The target is a porin from Pandoraea, possibly a single domain of it: MLAGLEIYGPAGELTLGLGSRVGRVLGSVYINGTSGSLQHDALATGEAFASFHLQQLFYDVRSFRRFPRITISGNTLSWYYPEPQGNQVTMAGYITYGVR

The starting binder is a 126-residue nanobody: EVQLVESGGGLVQPGGSLRLSCAASGFTFKYHVMSWVRQAPGKGLEWIGRIFFDGGTNYNPSLKSLVTISRDNSKNTLYLQMNSLRAEDTATYYCAREKGGYYDDSDYPPERFDYWGQGTTVTVSS

Residues are numbered sequentially along each chain, without an antibody scheme. The site lies mostly on strands, within target residues 29–39 and 69–83, and is rich in serine, threonine and aromatic side chains. The binder's CDR1 meets target Ser73 to Thr76, CDR2 gathers around target Thr71 and Tyr80, and CDR3 pairs its backbone with target Ser35 and Ser37. All structures and effects on binding here are a computer model's plausible guesses, not measurements.

What happens when the starting design receives Tyr102Arg and Tyr103Arg in CDR3?

Prediction: Binding is expected to weaken greatly. Binder Tyr102 lies against target Tyr30, Ile31 and Trp79, while binder Tyr103 covers target Ser35 and Gly36. The variant cannot be placed reliably, suggesting that flexible, charged side chains substitute poorly for one or both rings.

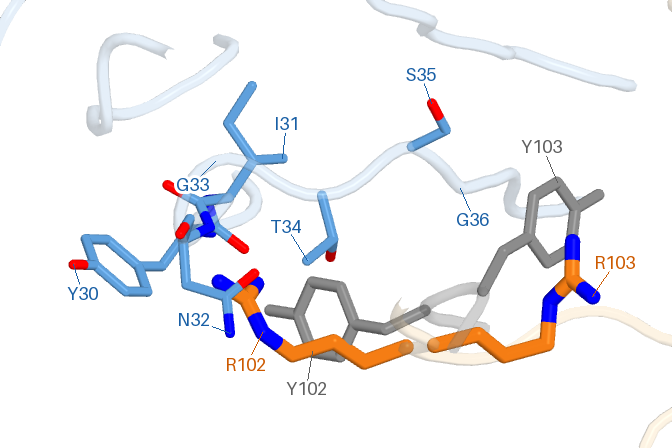
Tyr102Arg and Tyr103Arg are overlaid on the earlier pose near target Tyr30 to Gly36, with old side chains gray, new ones orange and target residues blue. Here and below, any dashes link polar atoms that lie close in one sampled model; the text follows the consensus of the predictions, so the two can differ.

How do Phe53Leu in CDR2 and Gly100Pro in CDR3 fare?

Prediction: Together they are predicted to improve binding, and both enter the working design. The smaller leucine keeps contact with target Ser73 and Thr76 but gives up Thr71 and Ser78. Where glycine only grazed target Ser37, proline rests against Leu38 and Gln39, and it may also stiffen the loop. Either edit could supply the gain.

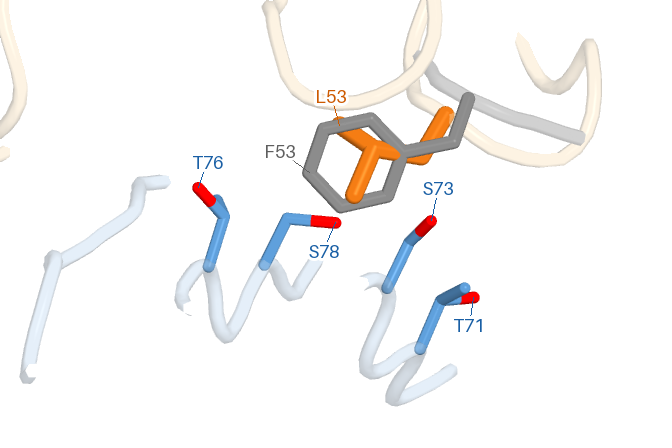
Phe53Leu is shown beside target Thr71, Ser73, Thr76 and Ser78.

What follows from Gly56Trp in CDR2 with Gly101Ser in CDR3?

Prediction: Predicted binding is sharply reduced. In the working design, binder Gly56 skims target Tyr80, and binder Gly101 hydrogen-bonds to the backbone of target Ser37. No dependable complex emerges; added side chains may crowd the site or alter either loop's shape.

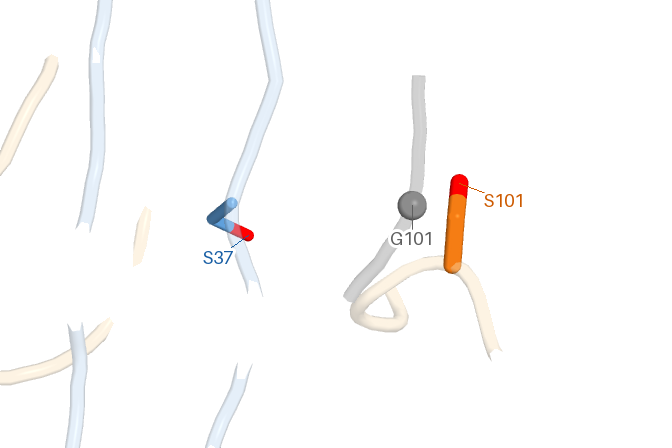
Gly101Ser is overlaid on the earlier pose beside target Ser37.

What if Phe52Val in CDR2 accompanies Gly101His?

Prediction: The pair is predicted to be strongly deleterious. Valine removes a ring that touches target Ser35, Trp79 and Tyr80, while histidine adds bulk at the backbone pairing with target Ser37. With the variant's position uncertain, either could be responsible.

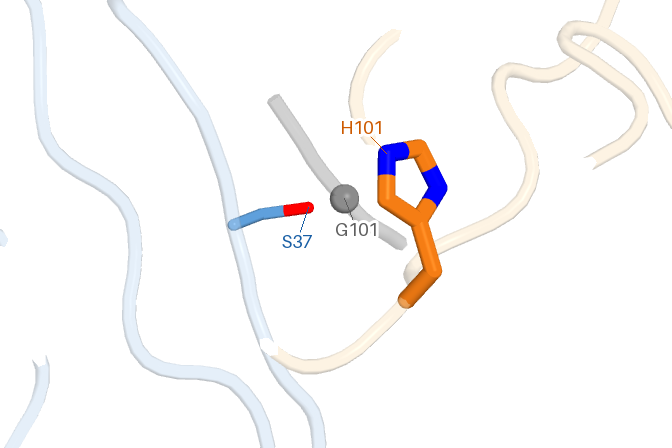
Gly101His appears on the earlier pose with target Ser37.

How does CDR2 respond to Asp54Thr and Gly56Tyr?

Prediction: These edits are expected to reduce affinity greatly. Binder Asp54 hydrogen-bonds to target Thr71, and threonine removes its charge, while tyrosine adds a ring near target Tyr80. The variant has no trustworthy placement, perhaps because this turn depends on its aspartate, its glycine or both.

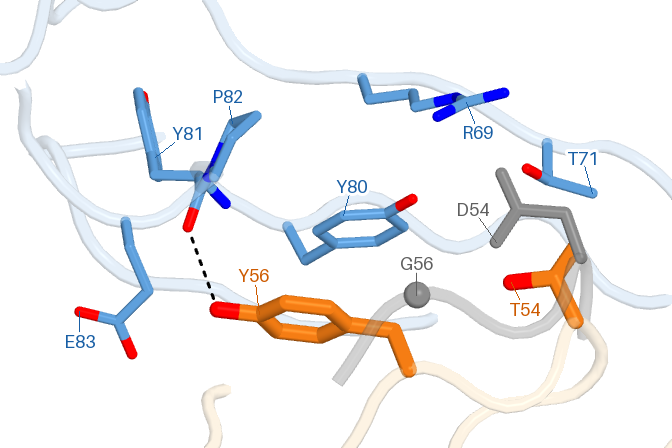
Asp54Thr and Gly56Tyr are drawn with target Arg69, Thr71 and Tyr80 to Glu83.

What about Lys30Gln in CDR1 with Gly56Met?

Prediction: Modelled binding falls steeply. Binder Lys30 and Gly56 only brush target Ser73 and Tyr80, respectively, so lost contacts hardly explain why no convincing complex forms. Glycine may allow a backbone bend that methionine resists.

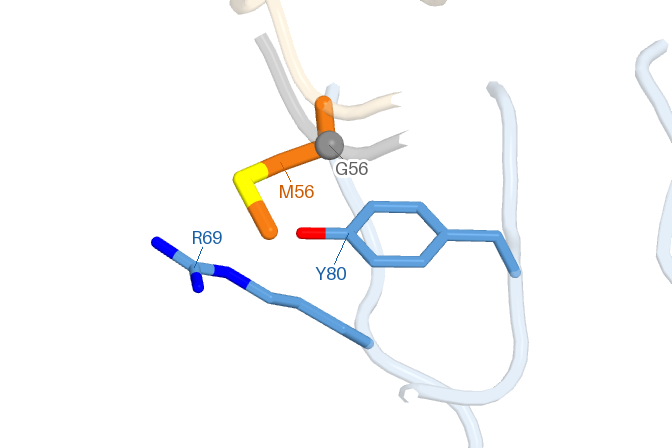
Gly56Met is shown near target Arg69 and Tyr80.

What do Val33Leu in CDR1 and Gly101Leu do?

Prediction: They are predicted to weaken binding. Binder Leu33 settles against target Gly36 and Ser37, where valine made little contact. Binder Leu101 keeps the backbone bond to target Ser37, adds one to Gln39 and touches Leu38. However, binder Tyr102 loses its hold on target Tyr30 and Trp79, which may outweigh those gains.

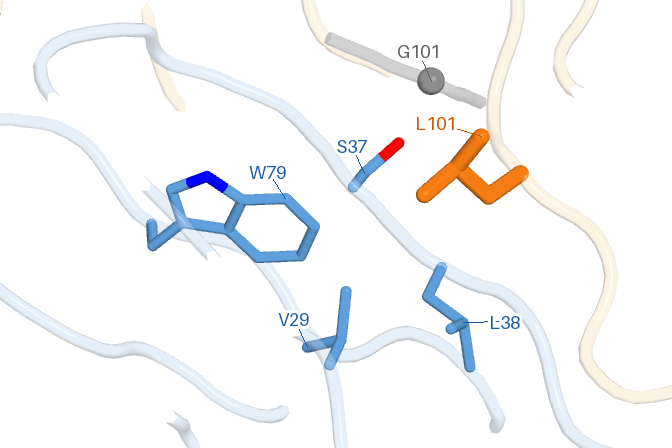
Gly101Leu is drawn among target Val29, Ser37, Leu38 and Trp79.

How does Gly56Lys combine with Tyr103Phe?

Prediction: The combination is predicted to impair binding severely. Phenylalanine lacks the hydroxyl with which binder Tyr103 can hydrogen-bond to target Ser37, and lysine puts a long, charged chain near target Tyr80. Either might explain why the variant cannot be confidently positioned.

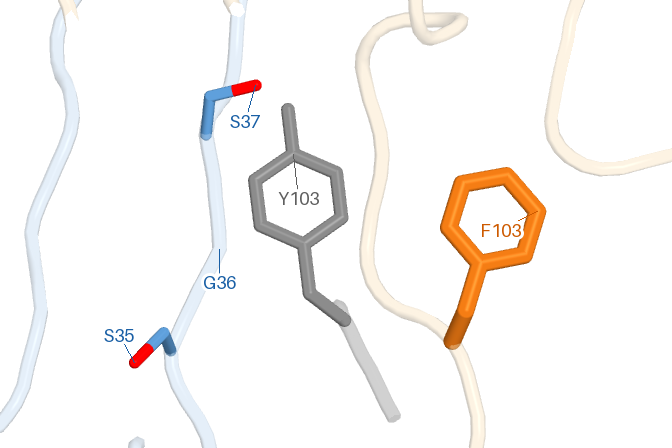
Tyr103Phe is overlaid on the earlier pose by target Ser35, Gly36 and Ser37.

What is the effect of Tyr31Leu in CDR1 with Asp54Leu?

Prediction: Expected affinity is much reduced. Binder Tyr31 leans on target Ser73 and Gly74, and binder Asp54 hydrogen-bonds to target Thr71. The new contacts are uncertain, but purely hydrocarbon side chains may suit this polar patch poorly.

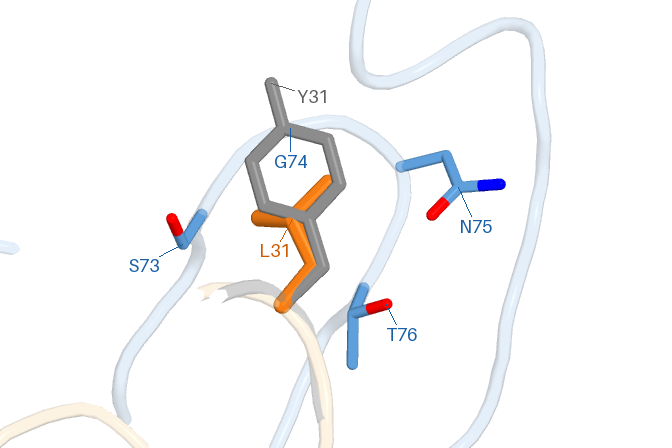
Tyr31Leu appears on the earlier pose beside target Ser73 to Thr76.

And if Asp54Leu is paired with Val33Ser?

Prediction: This variant is also predicted to be highly deleterious. Binder Val33 only grazes target Ser37 and Ser78, and no reliable arrangement shows what serine does. Suspicion falls on the recurring loss of aspartate's hydrogen bonding, although Asp54Leu is not tested alone.

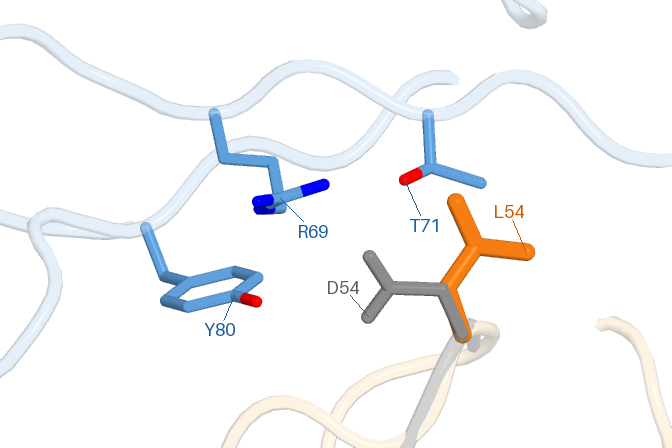
Asp54Leu is overlaid on the earlier pose near target Arg69, Thr71 and Tyr80.

What comes of Leu53Phe with Gly101Tyr?

Prediction: Predicted binding is greatly reduced. Binder Leu53 touches target Ser73 and Thr76, and the variant has no credible fit to compare. Since the starting design accommodates Phe53, the likelier cause is tyrosine disturbing the backbone pairing with target Ser37.

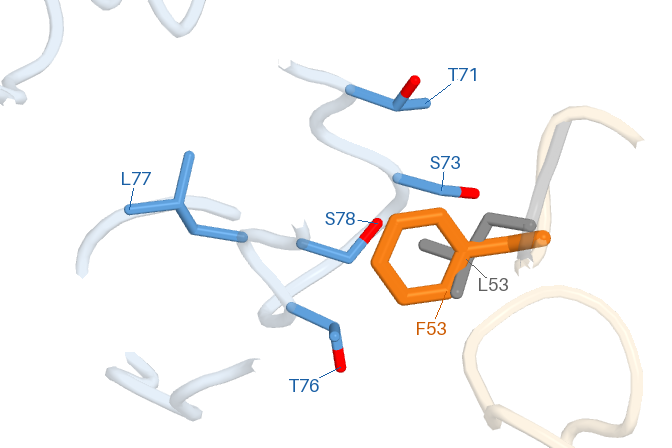
Leu53Phe appears on the earlier pose with target Thr71, Ser73 and Thr76 to Ser78.

How do Phe52Val and Tyr103Phe behave together?

Prediction: They are expected to weaken binding markedly. One removes the ring beside target Trp79 and Tyr80, and the other a hydroxyl near target Ser37. The complex is too uncertain to show which loss matters more.

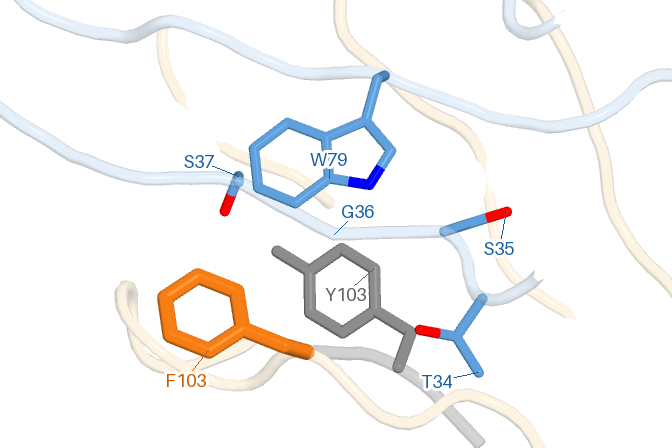
Tyr103Phe is overlaid on the earlier pose near target Thr34 to Ser37 and Trp79.

What happens with Tyr31Asn and Phe52His?

Prediction: The pair is expected to enhance affinity, and both edits join the working design. Binder Asn31 keeps the backbone bond to target Thr76 and trades contact with Gly74 for a hydrogen bond to Ser73. Binder His52 stays against target Tyr80 but leaves Ser35 and Trp79. Smaller polar groups may suit this hydroxyl-rich surface, even though other contacts go, including the salt bridge from binder Lys64 to target Glu83.

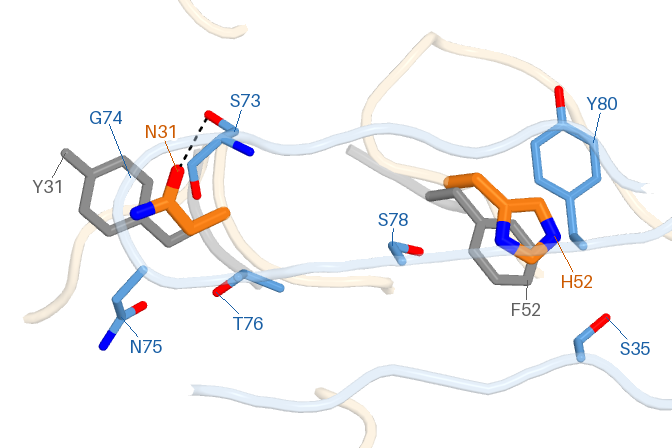
Tyr31Asn and Phe52His are shown with target Ser35, Ser73 to Thr76, Ser78 and Tyr80.

What does Gly56Trp do alongside Lys99Asn in CDR3?

Prediction: The edits are predicted to impair binding greatly. Tryptophan lies against target Tyr80 and Pro82, while asparagine loses lysine's faint contact with target Ser37. Binder Tyr103 also slips off target Gly36. These modest shifts do not readily explain so large a drop; strain from replacing glycine might.

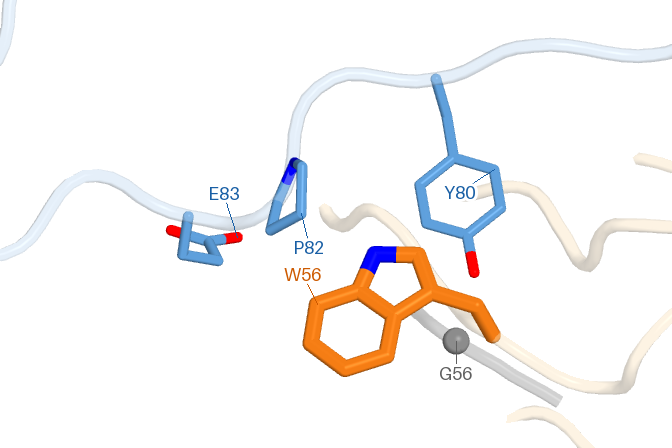
Gly56Trp is drawn beside target Tyr80, Pro82 and Glu83.

How do Asp54Glu and Tyr102Arg affect the interface?

Prediction: Computed binding is far weaker. In the working design, binder Asp54 forms a salt bridge with target Arg69 and a hydrogen bond to Tyr80; the longer glutamate merely rests on target Thr71. Binder Arg102 keeps target Trp79 and bonds to the Tyr30 backbone but loses Val29. Aspartate's reach, tyrosine's ring or both may matter.

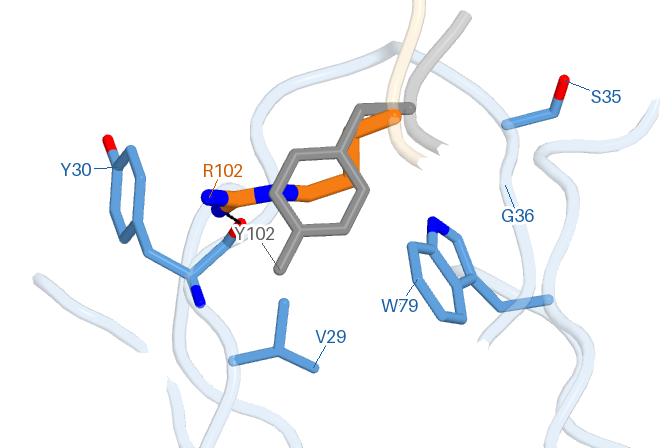
Tyr102Arg is shown among target Val29, Tyr30, Ser35, Gly36 and Trp79.

What results from Pro109Asn and Phe113Tyr in CDR3?

Prediction: They are predicted to be beneficial, and the working design takes both. Neither position touches the target consistently before or after, so contacts do not explain the gain. An effect on loop shape is possible.

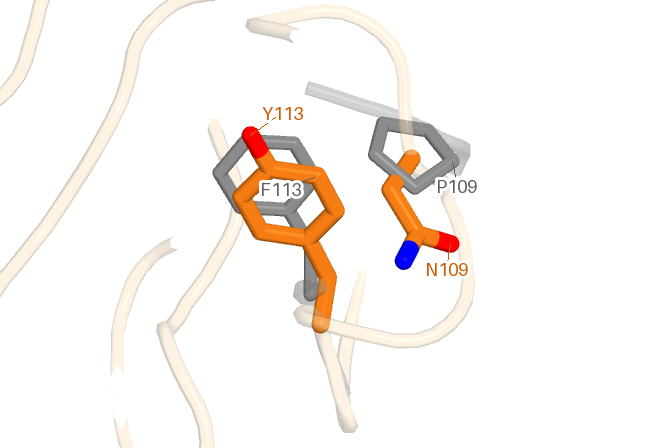
Pro109Asn and Phe113Tyr are shown with no target residue close enough to draw.

The best design overall carries Tyr31Asn, Phe52His, Phe53Leu, Gly100Pro, Pro109Asn and Phe113Tyr. Its predicted binding is greatly improved over the start, and its interface is modelled with moderate confidence.

Its sequence is: EVQLVESGGGLVQPGGSLRLSCAASGFTFKNHVMSWVRQAPGKGLEWIGRIHLDGGTNYNPSLKSLVTISRDNSKNTLYLQMNSLRAEDTATYYCAREKPGYYDDSDYNPERYDYWGQGTTVTVSS

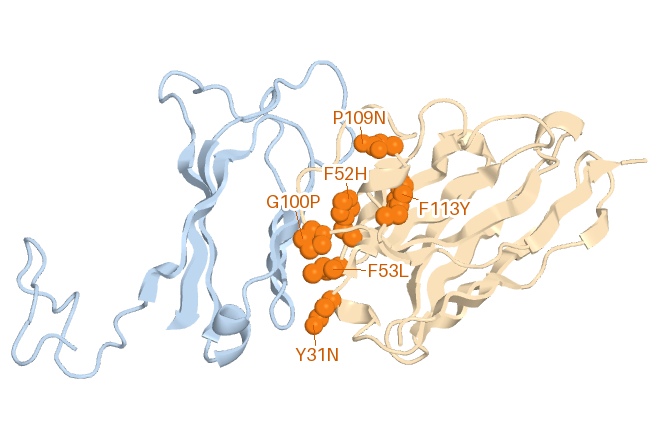
The final complex shows the target in pale blue, the binder in pale orange and side chains that differ from the start as orange spheres.

Against this target, the predictions favor a CDR3 that pairs its backbone with target Ser35 and Ser37. That means keeping binder Gly101 small, the ring of binder Tyr102 against target Val29 and Trp79, and the hydroxyl of binder Tyr103 near target Ser37, with binder Pro100 beside target Gln39. Elsewhere they favor compact side chains on the binder: polar Asn31 at target Ser73, aliphatic Leu53 across target Thr71, Thr76 and Ser78, and the His52 ring and short, acidic Asp54 at target Tyr80. Binder Asn58, never edited, adds hydrogen bonds to target Tyr81 and Glu83.

The predictions disfavor variants that replace binder Gly56, Gly101, Asp54, Tyr102 or Tyr103, or put valine at position 52, even when new contacts appear. Because every variant carries paired edits, these preferences for individual positions remain inferences.